Researcher: The target is a SUI1 domain-containing protein from a Marinimicrobia bacterium, and the binder is an antibody Fv.

Target: MEEIPNREQNLRIHLDRKVGGKVLTVIRGYRGTSERLKELGKYLRSSCSTGGSVKNNEILIQGNFREKVRDLLQTKGYQAKLSGG

Starting design: VH: EVQLQESGPSLVKPSQTLSLTCSVTGDSITFQQWSWIRKFPGNKLEYMGYINYNGGTKYHPSLKSRISITRDTSKNQYYLQLNSVTTEDTATYYCARSPSQYWGQGTSVTVSS VL: DIVLTQSPATLSVTPGDSVSLSCRASQSVDHHLHWYQQKSHESPRLLIKYARRQASGIPSRFSGSGSGTDFTLSINSVETEDFGMYFCQQDYPSPWTFGGGTKLEIK

Structure prediction before any mutation:
């Protein structure tokens, strides 16, 4: 797997609504190693003080943190945009 | 737009409990993190703690034996209780959404006999 | 607890001067450092979020730099409305803490 510079990533931040009113913030579109993705996922979970996981090349953050996650990713140099409601 | 407003007593006697309310409009308190911050005489700021989207809390360690932050999601309000106050708790108290771009106007609380 | 040390405590300048305010963290906070302005009788106003990102509506003369432990707020060509208190604040990790502040005053 090839790593690319953060500025060349095109990340999309989604809100997945689950049964019972629970929500996940989901980051999609990462290109790179799973180890780097897991490191990014750990950073985002810690920064939001919440739980989550990395599955299927996506980062899942418990709760609605779309705006905070966008700010965090952009601060790290990623192109990151909110997708859908 | 997001708006926060503090309410509660302006005078509390030593050893009593300080109770404040933050009323939030324009956003749900079940999103992100919601904070209490105070400013002491002398312009020192203290981050007292926050309540997370799921109701979990984090408190400044110096306050953890006396502080409680709770919420009522049906009213979109969250609350500060500070037990056993002393004159050293005299301050202006703010509620804020994290990151703290949105602040209430602040409420001045004096602890005095 | 992460201690944020701001220097100088007071900075006296003439309008038009360019200035830099320092904030040093006792351990790395990565980019989780925010800058606020507070004038008398007002709530704090967010200027810079995440070390370098201007908050909405903030004049371009305010900029931030740094990461890890050493951070700077720069004001290019100070205007009369800029005098007041400046605070840095970190929100990673808990507990979240503020610096002691820098007072920017007219010379």
């Amino acid at each position: 797997m090839e790593e690319i510079p953060n500025r060349e990533q095109n990340l999309r931040i989604h809100l997945d609504r689950k049964v019972g009113g629970k929500v996940l913030t989901v980051i999609r579109g990462y290109r790179g190693t799973s180890e780097r993705l897991k490191e990014l996922g750990k950073y985002l979970r810690s920064s939001c003080s919440t739980g989550g996981s990395v599955k299927n090349n996506e980062i899942l953050i418990q709760g609605n943190f779309r705006e905070k996650v966008r700010d965090l990713l952009q601060t790290k140099g990623y192109q990151a945009k909110l997708s859908g409601g | 737009e997001v708006q926060l407003q503090e309410s509660g007593p302006s005078l509390v006697k030593p050893s009593q409990t300080l109770s404040l309310t933050c009323s939030v409009t324009g956003d749900s308190i079940t999103f992100q993190q919601w904070s209490w911050i105070r400013k002491f005489p002398g312009n020192k700021l203290e981050y007292m703690g926050y309540i997370n989207y799921n109701g979990g809390t984090k408190y400044h360690p110096s306050l953890k034996s006396r502080i409680s932050i709770t919420r009522d999601t049906s009213k979109n309000q969250y609350y500060l209780q500070l037990n056993s106050v002393t004159t050293e708790d005299t301050a202006t108290y703010y509620c804020a959404r994290s990151p703290s771009q949105y602040w209430g106007q602040g409420t001045s609380v004096t602890v005095s006999s | 607890d992460i201690v944020l040390t701001q220097s100088p405590a007071t900075l006296s300048v003439t309008p038009g001067d360019s200035v830099s305010l320092s904030c040093r963290a006792s351990q790395s906070v990565d980019h989780h450092l925010h800058w606020y302005q507070q004038k008398s009788h007002e709530s704090p106003r967010l200027l810079i979020k995440y070390a370098r990102r201007q908050a909405s509506g903030i004049p371009s003369r305010f900029s931030g730099s740094g990461s890890g432990t050493d951070f700077t707020l720069s004001i290019n060509s100070v205007e009369t409305e800029d005098f007041g208190m400046y605070f840095c604040q970190q929100d990673y990790p808990s507990p979240w803490t503020f610096g002691g502040g820098t007072k920017l005053e007219i010379k």

Where is the site?

Modeller: It spans helices carrying Y43, S47, K68, D71 and T75, and loops carrying S49, T50, N64 and F65. Numbering is sequential along each chain, and residues without a chain label are the target's. All structures and binding effects here are computed, not measured.

Researcher: Light-chain D30 forms a salt bridge with K76. Is the light-chain D30Q mutant a stronger binder?

Modeller: No, it is predicted to bind about as well, so the start remains the working design. Glutamine only grazes Y43, which suggests the bridge is dispensable.

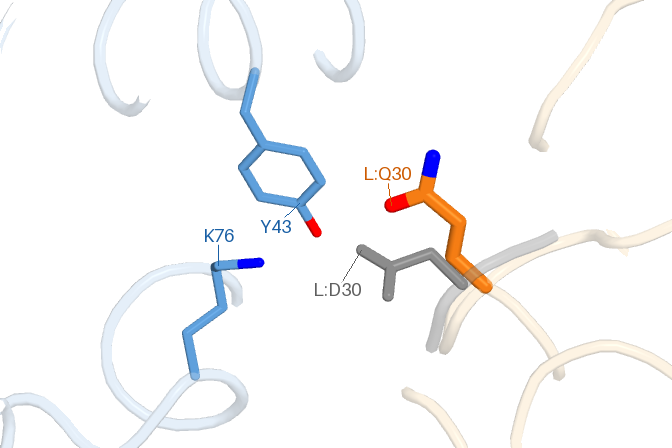
Light-chain D30Q near Y43 and K76, with the old side chain gray, the new one orange and target residues blue. Here and below, any dashes link polar atoms that lie close in one sampled model; the text goes by what most predictions agree on, which may be fewer bonds.

Researcher: Light-chain Q54 has no stable target contact. Does light-chain Q54L enhance binding?

Modeller: No, predicted binding is essentially unaltered. Leucine also makes no lasting contact, though light-chain Y92 gains a hydrogen bond to S46.

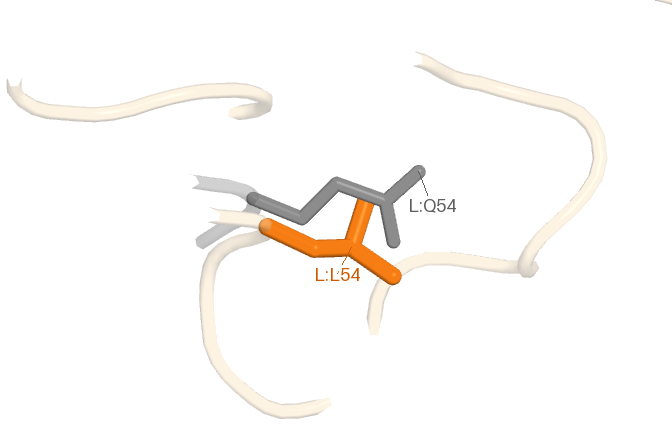
Light-chain Q54L, with no target residue close enough to draw.

Researcher: Light-chain R53 salt-bridges D71, hydrogen-bonds Q74 and rests against Q74 and T75. Can light-chain R53K out-bind the working design?

Modeller: No, it ties in the predictions. Lysine lies against D71 and keeps the Q74 bond, apparently an adequate substitute.

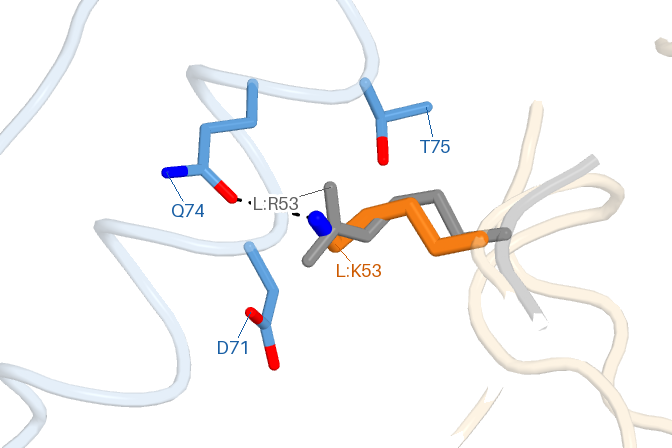
Light-chain R53K with D71, Q74 and T75.

Researcher: Heavy-chain Y53 hydrogen-bonds T50 and covers Q62, G63 and F65. In the light chain, D30 pairs with target K76, D91 grazes target K68, and Y92 meets target S46 and S47. Should I expect heavy-chain Y53W with light-chain D30R, D91G and Y92H to boost binding?

Modeller: No, expect a steep decline. No reliable bound structure emerges, so contacts cannot tell us which mutation is responsible.

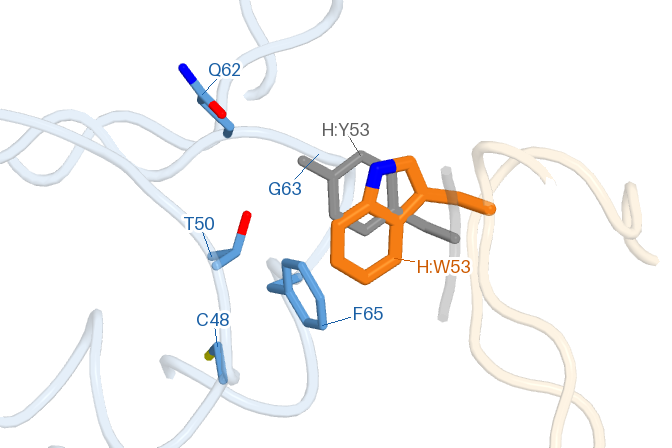
Heavy-chain Y53W with C48, T50, Q62, G63 and F65.

Researcher: Heavy-chain S98, in CDR-H3, makes no consistent target contact. Is heavy-chain S98L a stronger binder?

Modeller: Yes, it is predicted to be stronger and becomes the working design. Leucine has no steady contact either, so contacts don't explain the gain. It might stabilize the loop.

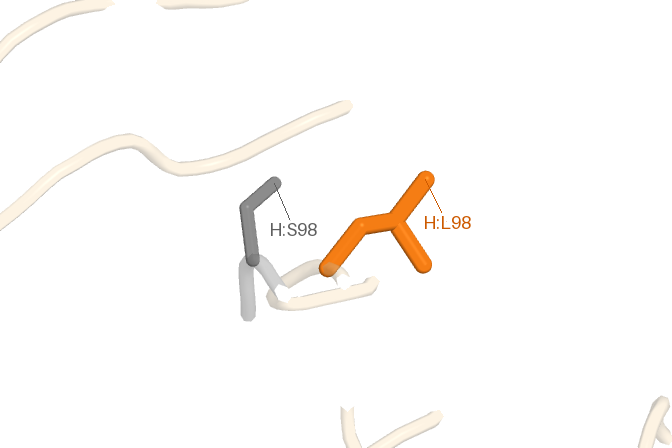
Heavy-chain S98L, with no target residue within drawing range.

Researcher: Heavy-chain F31 touches N64, while light-chain D30 and K49 salt-bridge K76 and D71, and light-chain D91 brushes K68. Does heavy-chain F31H with light-chain D30G, K49R and D91K enhance binding?

Modeller: No, it sharply reduces predicted binding, and the complex is uncertain. A new lysine near K68 could be repelled, but no mutation is isolated.

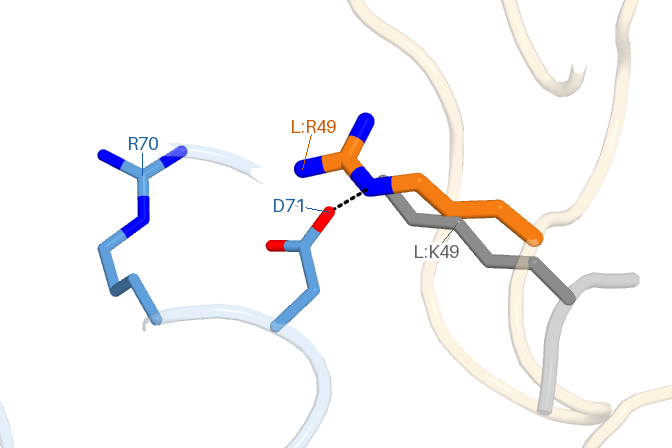
Light-chain K49R with R70 and D71.

Researcher: Can light-chain D30F, replacing K76's partner in CDR-L1, out-bind the working design?

Modeller: No, it is predicted to fall short. Phenylalanine finds no stable partner, although light-chain Y92 gains a hydrogen bond to S46. Since glutamine loses the bridge harmlessly, the likelier problem is a bulky hydrophobic ring in a polar spot.

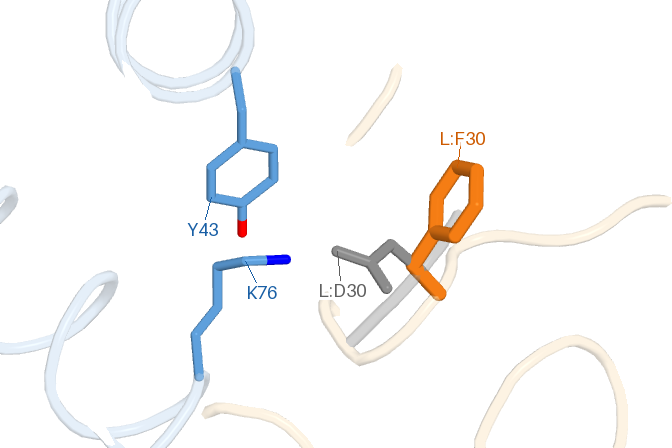
Light-chain D30F with Y43 and K76.

Researcher: Light-chain Y50, in CDR-L2, lies against D71, L72 and T75. Should I expect light-chain Y50G to boost binding?

Modeller: No, expect a large decline. Glycine scarcely reaches T75. The ring probably supplies a broad surface against the helix, which a residue without a side chain cannot replace.

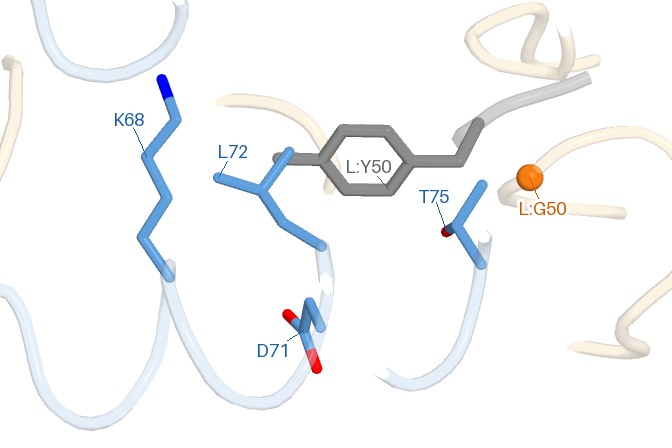
Light-chain Y50G with K68, D71, L72 and T75.

Researcher: That tyrosine covers the helix, heavy-chain Q32 touches F65, heavy-chain Y53 spans T50 and the F65 region, and light-chain W96 skims K68. Is the mutant combining heavy-chain Q32E and Y53G with light-chain Y50R and W96Y stronger?

Modeller: No, it is predicted to be far weaker, with no dependable placement. Losing both tyrosines is a plausible cause, though the mutations cannot be separated.

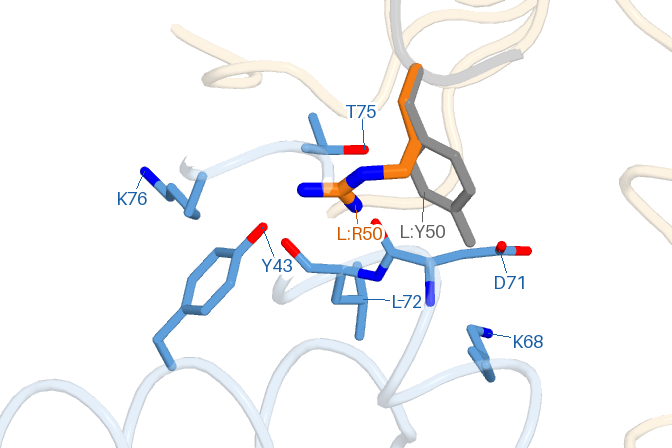
Light-chain Y50R laid onto the earlier design's pose, with K68, D71, L72 and T75.

Researcher: Heavy-chain F31 meets N64, and heavy-chain Y53 meets T50, Q62, G63 and F65. Light-chain R53 engages D71, Q74 and T75, while light-chain S94 has no regular partner. Do heavy-chain F31V and Y53V with light-chain R53N and S94T enhance binding?

Modeller: No, modelled binding hardly changes, so the working design stays. Heavy-chain V31 touches V23 and N64 and bonds to N64's backbone, heavy-chain V53 retains G63 and F65, and light-chain N53 hydrogen-bonds T75. The threonine stays unengaged. K68 gains a salt bridge to light-chain D91 but loses its bond to heavy-chain Q33. Gains and losses may cancel.

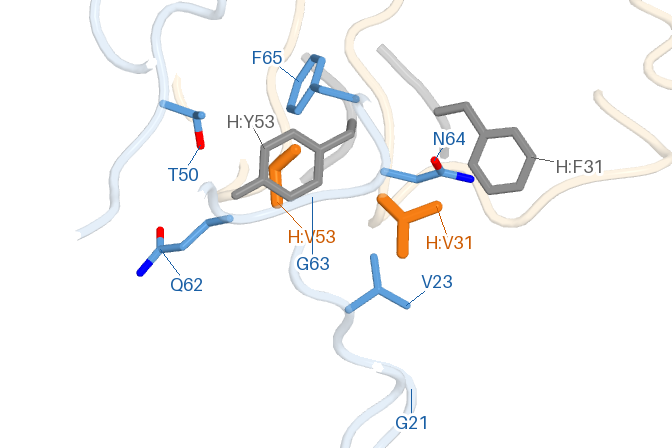
Heavy-chain Y53V and F31V with V23, T50, Q62, G63, N64 and F65.

Researcher: Can heavy-chain Y53H alone, changing the CDR-H2 ring that meets T50 and F65, out-bind the working design?

Modeller: No, it falls far short in the predictions, with no trustworthy structure to explain why. Valine is tolerated alongside other mutations, so hydrophobic packing may matter more than having a ring, and histidine may be too polar.

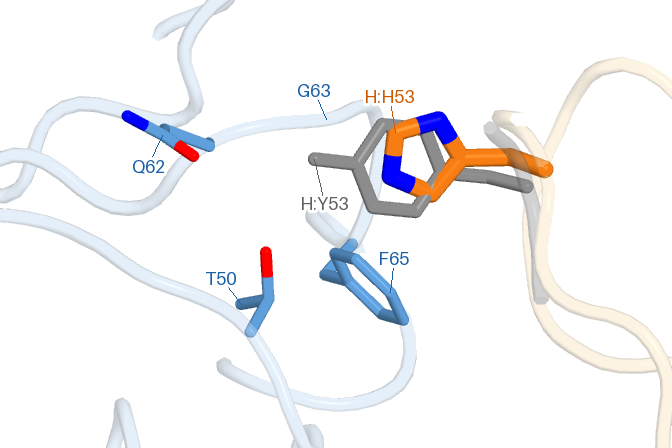
Heavy-chain Y53H laid onto the earlier design's pose, with T50, Q62, G63 and F65.

Researcher: Heavy-chain Q33 hydrogen-bonds K68 and C48's backbone and touches F65. Heavy-chain Y50 and N52 hydrogen-bond S49, and light-chain Y92 rests on S46 and S47. Should I expect heavy-chain Q33H, Y50R and N52D with light-chain Y92S to boost binding?

Modeller: Yes, a boost is predicted, and this becomes the working design. Heavy-chain H33 hydrogen-bonds the backbones of C48 and S49 and nestles against S49 and F65. The arginine just grazes S49, while the aspartate and serine hold no contact. Heavy-chain F31 and Q32 gain bonds to N64's backbone, though heavy-chain Y53 leaves G63 and F65. A better fit to the target's backbone may explain the gain, but no single mutation can take credit.

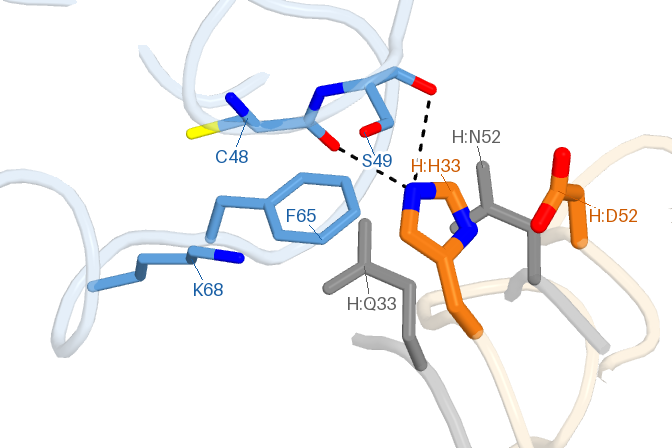
Heavy-chain Q33H and N52D with C48, S49, F65 and K68.

Researcher: Heavy-chain F31, in CDR-H1, now lies against V23 and N64. Is heavy-chain F31Y a stronger binder?

Modeller: No, its predicted binding is similar, so phenylalanine stays. Tyrosine keeps those contacts and adds a hydrogen bond to R17, which perhaps only repays the cost of displacing water.

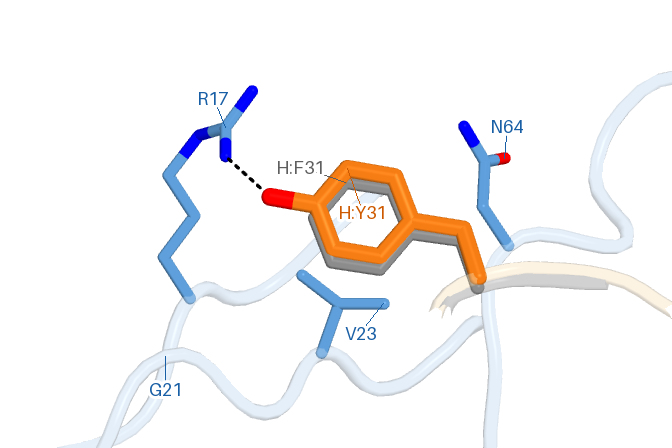
Heavy-chain F31Y with R17, G21, V23 and N64.

Researcher: Heavy-chain R97 salt-bridges E67 in the starting design but now only brushes it. Does heavy-chain R97H enhance binding?

Modeller: No, it reduces computed binding. Histidine holds no target contact, and heavy-chain Q32 loses F65. Arginine's reach and charge may help even at a distance, or it may support neighbouring loops.

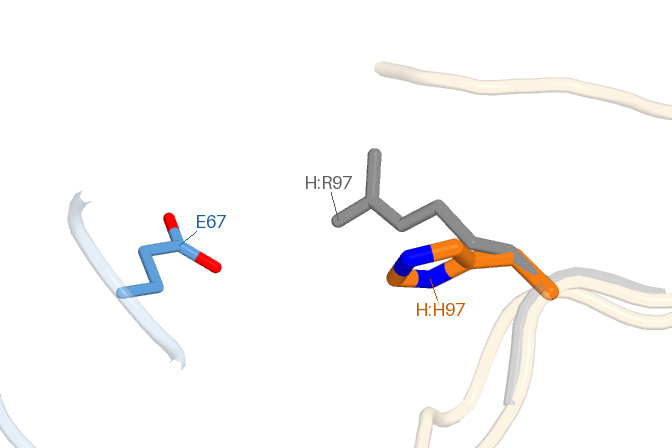
Heavy-chain R97H with E67.

Researcher: Heavy-chain D27 has no steady partner, heavy-chain P99 skims K68, light-chain H31 touches T75, and light-chain R53 engages D71 and Q74. Can heavy-chain D27G and P99A with light-chain H31S and R53K out-bind the working design?

Modeller: No, it is predicted to fall far short, without a convincing bound arrangement. The lysine alone ties in the starting design, so I suspect the other mutations or the combination, perhaps through loosened loops.

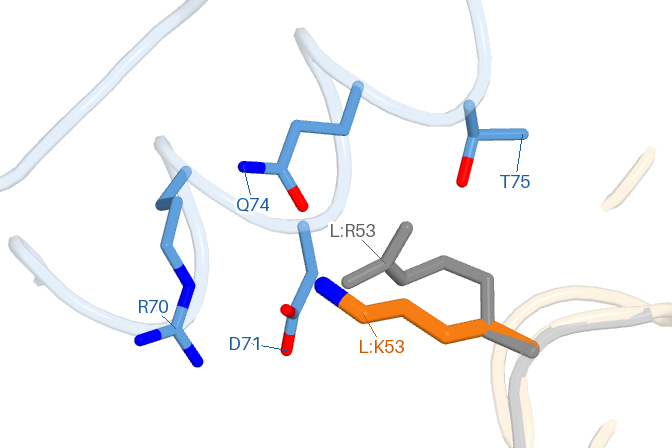
Light-chain R53K laid onto the earlier design's pose, with R70, D71, Q74 and T75.

Researcher: Light-chain R53 salt-bridges D71, hydrogen-bonds Q74 and sits near the positive R70. Should I expect light-chain R53L to boost binding?

Modeller: Yes, expect a boost, making this the working design. Leucine simply rests against D71, and light-chain D30 loses its K76 bridge. Relieving repulsion from R70 while keeping packing may outweigh the lost polar bonds. That would fit the ties with lysine, which stays charged, and with asparagine, which loses the packing in a combined mutant.

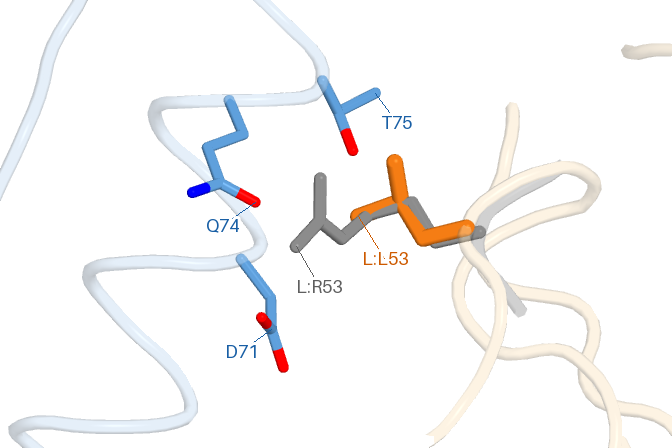
Light-chain R53L with D71, Q74 and T75.

Researcher: Which design is best overall?

Modeller: The one carrying heavy-chain Q33H, Y50R, N52D and S98L with light-chain R53L and Y92S. It is predicted to bind far better than the start, with moderate confidence in its interface.

Final design: VH: EVQLQESGPSLVKPSQTLSLTCSVTGDSITFQHWSWIRKFPGNKLEYMGRIDYNGGTKYHPSLKSRISITRDTSKNQYYLQLNSVTTEDTATYYCARLPSQYWGQGTSVTVSS VL: DIVLTQSPATLSVTPGDSVSLSCRASQSVDHHLHWYQQKSHESPRLLIKYARLQASGIPSRFSGSGSGTDFTLSINSVETEDFGMYFCQQDSPSPWTFGGGTKLEIK

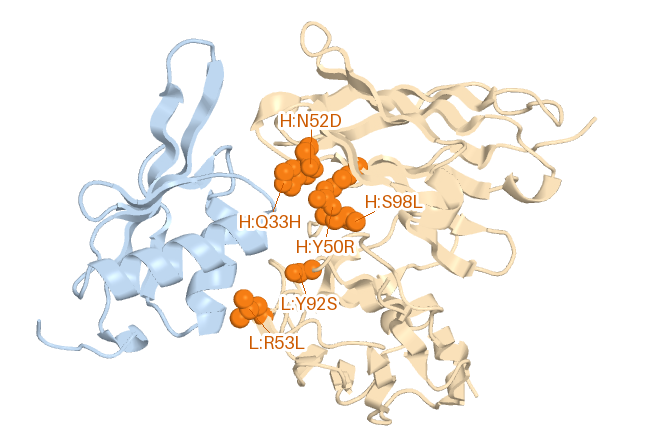
The final complex, with the target pale blue, the binder pale orange and side chains that differ from the start as orange spheres.

Researcher: What does this target want from a binder?

Modeller: Around the target's loops, the predictions favor hydrophobic packing at heavy-chain 31, hydrogen bonds to the target's backbone from heavy-chain Q32 and H33, and tyrosine at heavy-chain 53 against T50 and Q62. Along the helix, they favor the ring of light-chain Y50, uncharged leucine at light-chain 53, and heavy-chain R97 facing E67. Light-chain K49 and D91 supply salt bridges to D71 and K68, though neither is tested alone. Leucine is also favored at heavy-chain 98, without steady contact.

The predictions argue against glycine at light-chain 50, histidine at heavy-chain 53 or 97, and phenylalanine at light-chain 30. An extra hydrogen bond or salt bridge does not by itself improve predicted binding.